The site on this target, a DUF1508 domain-containing protein from Nocardia, poses a problem of mixed chemistry. Its strands and loops interleave arginines and acidic residues with serines, threonines and a few hydrophobic side chains, so a binder must bury nonpolar surface while leaving polar groups with partners or water. The starting design was a helical minibinder of 81 residues.

Target sequence: MAVSGTGAGSGGPLCPADATGGWEPAGTPDAPWLVKDYGEYRGRVTRTAGATCVWRVGRPDGSMLRESSARGVEEAKALADAWVARARGQAEGDRV

Starting binder sequence: SDKEIIRKIREAVEELYEEYKKKNIKLTKKSESSIKVFIEFLGNDITTLDDVLESASERVKIFKDDKELAKDFEERVKRVL

The two are predicted to dock like this:
Amino acid sequence: MAVSGTGAGSGGPLCPADATGGWEPAGTPDAPWLVKDYGEYRGRVTRTAGATCVWRVGRPDGSMLRESSARGVEEAKALADAWVARARGQAEGDRV
Amino acid sequence: SDKEIIRKIREAVEELYEEYKKKNIKLTKKSESSIKVFIEFLGNDITTLDDVLESASERVKIFKDDKELAKDFEERVKRVL
Repeated sequence: MAVSGTGAGSGGPLCPADATGGWEPAGTPDAPWLVKDYGEYRGRVTRTAGATCVWRVGRPDGSMLRESSARGVEEAKALADAWVARARGQAEGDRV
Repeated sequence: SDKEIIRKIREAVEELYEEYKKKNIKLTKKSESSIKVFIEFLGNDITTLDDVLESASERVKIFKDDKELAKDFEERVKRVL
């Protein structure tokens, strides 16, 4: 059945099924978010009241490096992953 | 409109940051990086007002080690709203 104006994947709150690709559930039931530990970076994705998500990447010390919007949770996760991949390439790929 | 509100918030926060720099008020590295990232975020075309308000609420918490900044930031944002 189609449900007009509400969709689990587009406008609803983050759910456990969104925690894929190394992303883990975090926050509280009232304010859930996704978090990913890249090691030297930490990513976070939050859904806002609209249809958009906000993704953030920072250092473990709490310094914020990037914040931007995305149309949905899957795009937000992908953009954060891509940003980290680019940042690691610029740091000459120090993986140790 | 939402874009006008966002633009005014960005301008208010930019002005606040410039006032701090002009007065040689030192910010923690965490607070300074966060405010600069916020200003850039508000300049993005796809950013919604809901996104901005969630981001501002988070900034107030991040700024807790710079008590005057947290107060000043919140007042500047609320003044626009």

Structures and binding outcomes were all predicted, and none was measured. Every mutation was in the binder, and each variant was built on and compared with the baseline, the best design up to that point.

## Variant 1

Per the model, valine 37 to tyrosine probably impaired recognition of the target severely. Val37, in the binder's second helix, had rested against the target's Met64, Leu65, Arg66 and Glu67. The variant could not be placed reliably, suggesting that the large ring did not fit there.

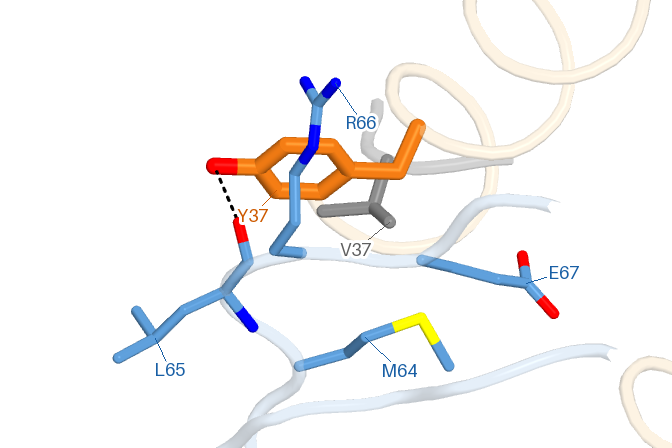
Valine 37 to tyrosine beside target Met64 to Glu67, with the old side chain gray, the new one orange and target residues blue. In every panel, a dashed line is a polar contact in that particular model; the text counts only contacts that most of the models share.

## Variant 2

Applied to the baseline, serine 55 to glycine favored predicted binding. Ser55, in the third helix, had hydrogen-bonded to the target's Glu67, whereas glycine only grazed that residue and Arg56. Removing the side chain may have relieved crowding worth more than the bond. This variant became the baseline.

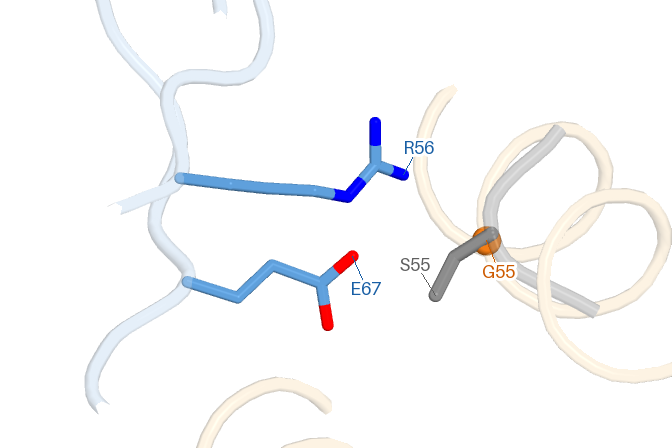
Serine 55 to glycine, with target Arg56 and Glu67.

## Variant 3

Valine 37 to phenylalanine, phenylalanine 41 to tyrosine and glutamate 54 to histidine together made predicted binding much weaker. Binder Phe41 had lain against the target's Val54, Glu67 and Ser68, and binder Glu54 had formed a salt bridge with the target's Arg56. No reliable complex emerged, and the three changes could not be separated.

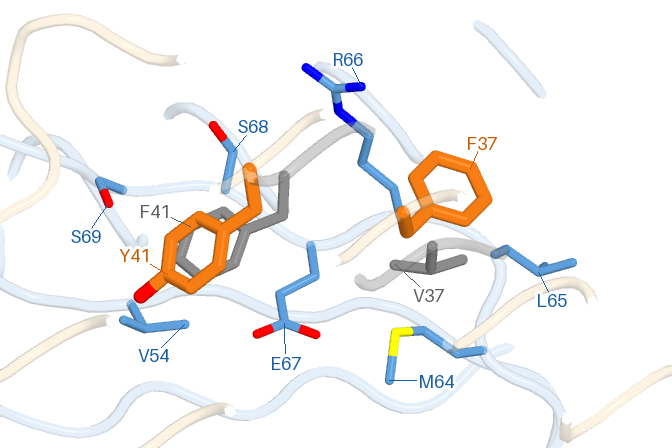
Phenylalanine 41 to tyrosine and valine 37 to phenylalanine, with target Val54 and Met64 to Ser69.

## Variant 4

According to the structural model, isoleucine 46 to lysine greatly decreased binding. Ile46, in the loop between the second and third helices, had leaned on the target's Ser69. The variant's placement was uncertain, so its contacts offered no explanation.

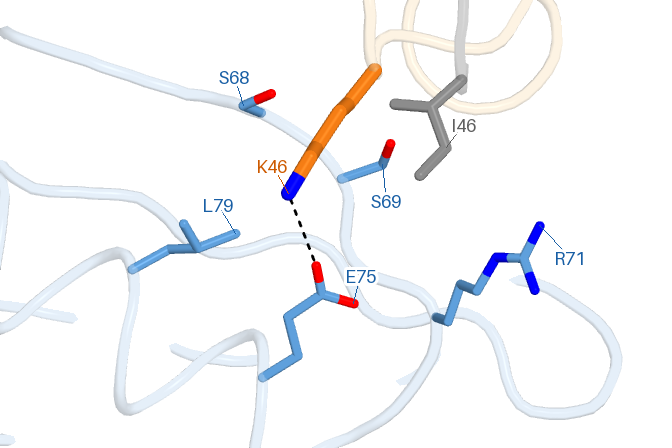
Isoleucine 46 to lysine, with target Ser68, Ser69, Arg71, Glu75 and Leu79.

## Variant 5

Per the model, isoleucine 46 to lysine with aspartate 66 to glutamate probably caused a severe loss of recognition. Binder Asp66, a loop residue, had made no lasting contact with the target. As with the lysine alone, no dependable binding mode was found.

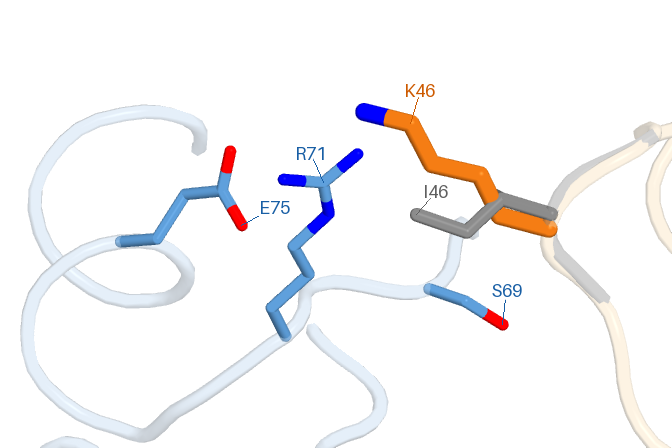
Isoleucine 46 to lysine, superimposed on the earlier design's pose, with target Ser69, Arg71 and Glu75.

## Variant 6

Valine 37 to serine with isoleucine 46 to aspartate strongly disfavored predicted binding. Two hydrophobic side chains, facing the target's Met64 to Glu67 stretch and Ser69 respectively, became small and polar, and the model could not position the binder with confidence. Lost nonpolar contact at either site could have been responsible.

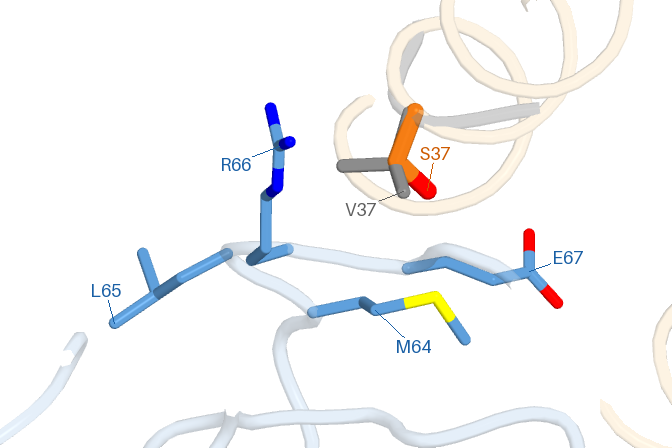
Valine 37 to serine, superimposed on the earlier design's pose, with target Met64 to Glu67.

## Variant 7

Lysine 29 to proline with valine 37 to phenylalanine made computed binding far weaker. Binder Lys29 had only brushed the target's Ser63. The complex was unresolved; proline may have disturbed the second helix, or an aromatic ring at position 37 may again have been too bulky.

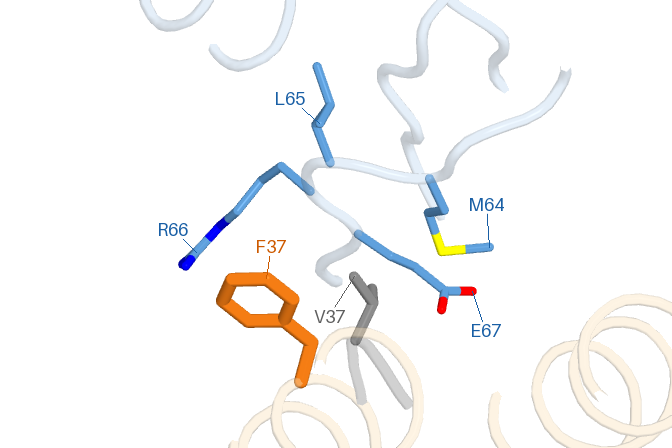
Valine 37 to phenylalanine, with target Met64 to Glu67.

## Variant 8

In the structural model, valine 37 to isoleucine, aspartate 51 to threonine and glutamate 58 to arginine sharply decreased binding. Binder Asp51 had hydrogen-bonded to the target's Thr48, Thr52 and Ser69, and binder Glu58 had paired with the target's Arg44. No trustworthy pose remained. Reversing the charge next to an arginine was a plausible cause, but none of the mutations was isolated.

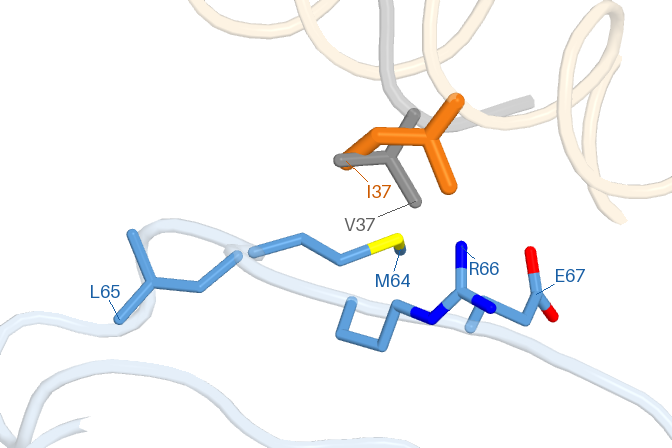
Valine 37 to isoleucine, with target Met64 to Glu67.

## Variant 9

Per the model, glutamate 14 to lysine, asparagine 24 to glycine and asparagine 44 to glutamate probably enhanced recognition. Binder positions 14 and 24 had no steady target contact before or after. In the loop following the second helix, Asn44 had skimmed the target's Glu67 and Ser68, whereas Glu44 formed a salt bridge with its Arg66 and a hydrogen bond with Ser68. That pairing was the likeliest, though unproven, source of the gain. All three mutations were carried forward.

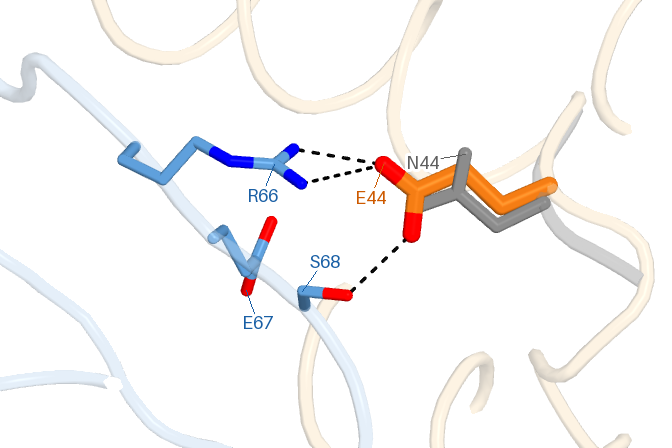
Asparagine 44 to glutamate, with target Arg66, Glu67 and Ser68.

## Variant 10

Applied to this baseline, isoleucine 46 to leucine with glycine 55 to serine disfavored predicted binding. Leucine kept only marginal contact with the target's Ser69, while serine restored the hydrogen bond to its Glu67. Binder Phe41 gained contact with target Ser69, but binder Glu54 lost target Thr46. The result agreed with the earlier preference for glycine, although leucine may have contributed.

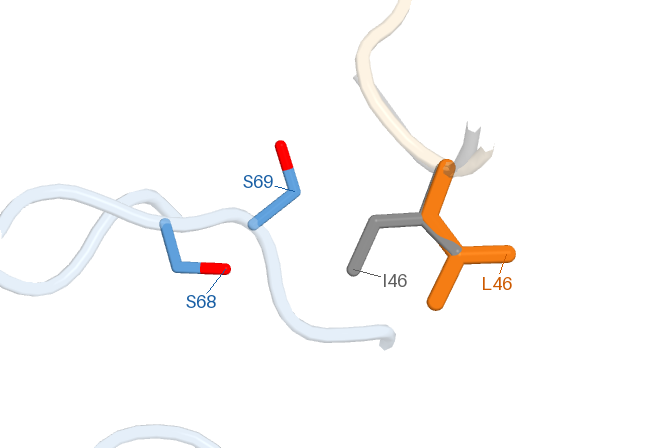
Isoleucine 46 to leucine, with target Ser68 and Ser69.

## Variant 11

Tyrosine 20 to phenylalanine with lysine 67 to proline made predicted binding essentially no different. These binder positions, in the first and fourth helices, made no persistent target contact. Elsewhere, binder Lys29 gained a salt bridge with target Asp61 and binder Ser34 met target Met64, without evident benefit. The baseline was retained.

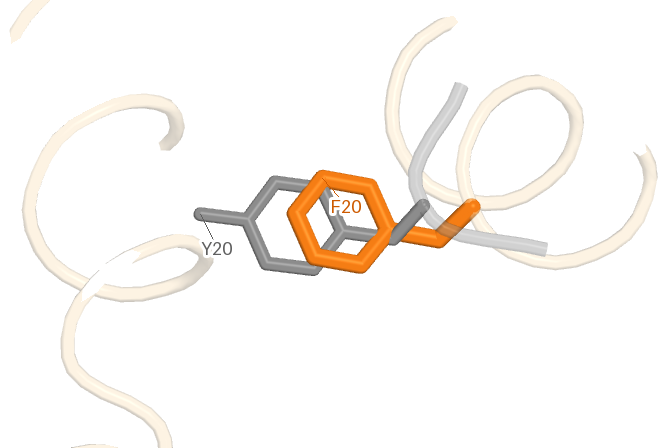
Tyrosine 20 to phenylalanine, with no target residue near enough to be drawn.

## Variant 12

According to the structural model, glutamate 44 to aspartate decreased binding. Aspartate kept the hydrogen bond to the target's Ser68 but lost the salt bridge to its Arg66. The charge was unchanged and the side chain one methylene shorter, which suggested that reach mattered.

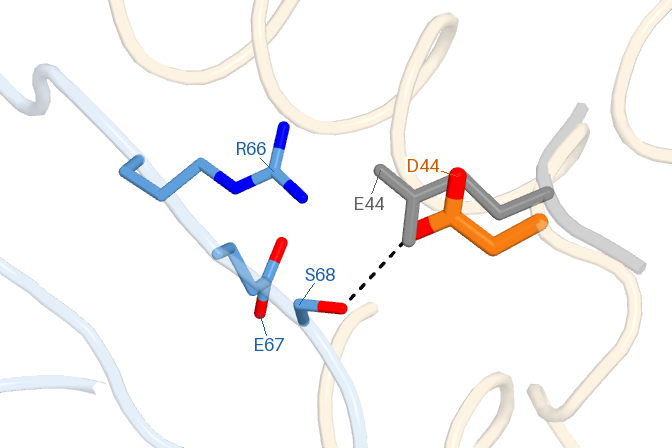
Glutamate 44 to aspartate, with target Arg66, Glu67 and Ser68.

## Variant 13

Per the model, tyrosine 20 to phenylalanine alone probably left recognition intact. Neither ring engaged the target, so the hydroxyl had no interface role to lose. Binder Ser34 again met target Met64, and the mutation was not kept.

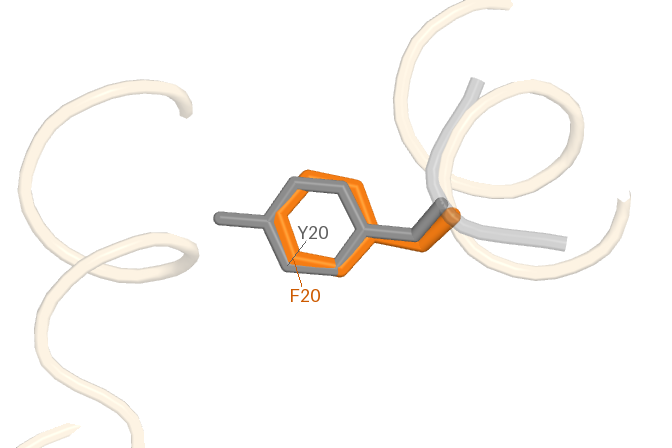
Tyrosine 20 to phenylalanine, with no target residue in drawing range.

## Variant 14

Aspartate 45 to proline, isoleucine 46 to lysine and serine 57 to lysine heavily disfavored predicted binding. Of these binder residues, only Ile46 had steadily touched the target, at Ser69. Proline may have constrained the loop that carries Glu44, but the pose was too uncertain to assign a cause.

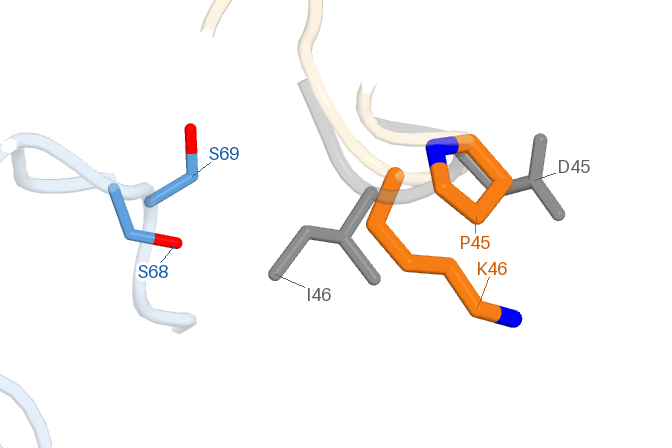
Isoleucine 46 to lysine and aspartate 45 to proline, superimposed on the earlier design's pose, with target Ser68 and Ser69.

## Variant 15

Valine 37 to tyrosine, now on the Glu44 baseline, made modelled binding much weaker. Tyrosine hydrogen-bonded to the backbone of the target's Leu65 and still touched Arg66, but lost Met64 and Glu67. The binder shifted, and its Ser33 left the target's Ser63. The ring apparently displaced the helix, at a cost that the new bond did not repay.

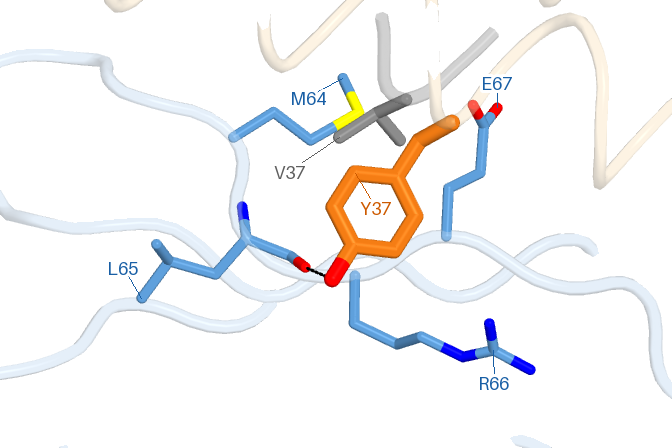
Valine 37 to tyrosine, with target Met64 to Glu67.

## Variant 16

In the structural model, serine 34 to aspartate, phenylalanine 38 to arginine and isoleucine 62 to valine greatly decreased binding. Binder Asp34 gained a hydrogen bond to the target's Met64 backbone, and Val62, like isoleucine, only grazed that methionine. Phe38 had brushed the target's Glu67; Arg38 formed a salt bridge with it but sat near the target's Arg56. Binder Ser33 and Arg59 lost contact with target Ser63 and Met64, respectively. Repulsion and looser packing may have outweighed the new bonds.

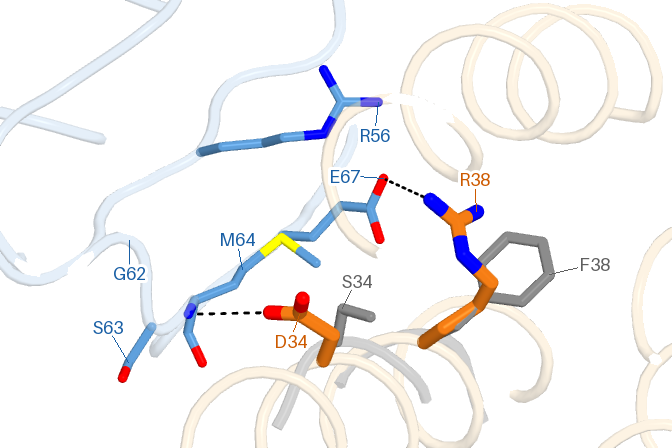
Serine 34 to aspartate and phenylalanine 38 to arginine, with target Arg56, Met64 and Glu67.

## Variant 17

Per the model, valine 37 to leucine, aspartate 50 to glutamate and glycine 55 to serine probably impaired recognition. Leucine kept the target's Met64 to Arg66 but lost Glu67, to which binder Ser55 again hydrogen-bonded. Binder Glu50 touched the target's Ala49, as aspartate had. Despite some new contacts elsewhere, binder Ser33 lost its bond to the target's Met64 backbone. Added bulk at position 37, 55 or both was a plausible cause.

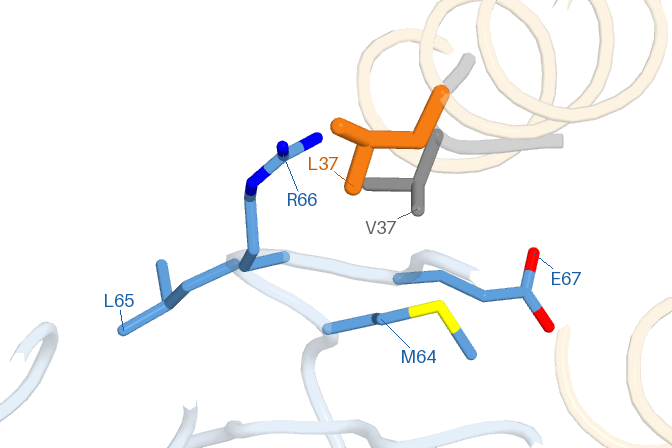
Valine 37 to leucine, with target Met64 to Glu67.

## Variant 18

Applied to the baseline, glutamate 18 to asparagine with isoleucine 46 to lysine favored predicted binding, and both were kept. Binder position 18, in the first helix, stayed out of steady contact. Lys46 preserved the contact with the target's Ser69 and added a hydrogen bond to its backbone, while binder Phe41 also reached Ser69. Binder Asp50 lost target Ala49, and binder Asp51 lost its bond to target Thr48. The same lysine had appeared in three much poorer variants, one already containing Glu44, so its effect seemed to depend on context in a way the contacts did not explain.

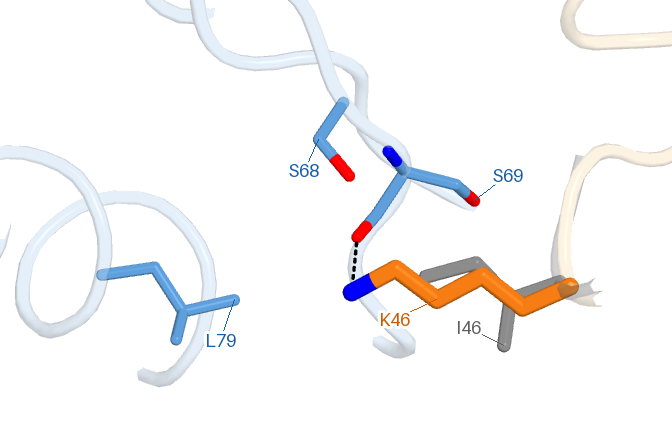
Isoleucine 46 to lysine, with target Ser68, Ser69 and Leu79.

## Final design and site preferences

Variant 18 was the best design overall, with a confidently modelled interface and much stronger predicted binding than the start. It carried Lys14, Asn18, Gly24, Glu44, Lys46 and Gly55.

Final binder sequence: SDKEIIRKIREAVKELYNEYKKKGIKLTKKSESSIKVFIEFLGEDKTTLDDVLEGASERVKIFKDDKELAKDFEERVKRVL

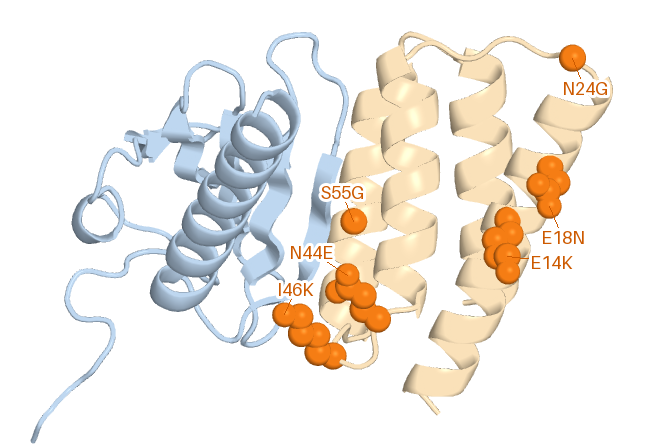
The final complex, with the target pale blue, the binder pale orange and side chains that differ from the start as orange spheres.

The predictions favored a compact hydrophobic center, with binder Val37 against the target's Met64 to Glu67 and Phe41 against its Val54 and Glu67 to Ser69. Every variant that replaced Val37 fared worse, although only tyrosine was tested alone. Glycine was preferred to serine at binder position 55, and position 44 favored glutamate, long enough to reach the target's Arg66.

Around this center, binder Glu54, Glu58 and Arg59 paired with the target's Arg56, Arg44 and Glu67, respectively, and binder Asp51 bonded to its Thr52 and Ser69. These residues were retained throughout, but their individual contributions were not established. At binder position 46, lysine was favored only alongside Asn18 and Glu44.

The predictions argued against aromatic bulk at position 37, a shorter acid at 44 and, less certainly, new positive charge beside the target's arginines. An added hydrogen bond was not in itself a sign of better predicted binding.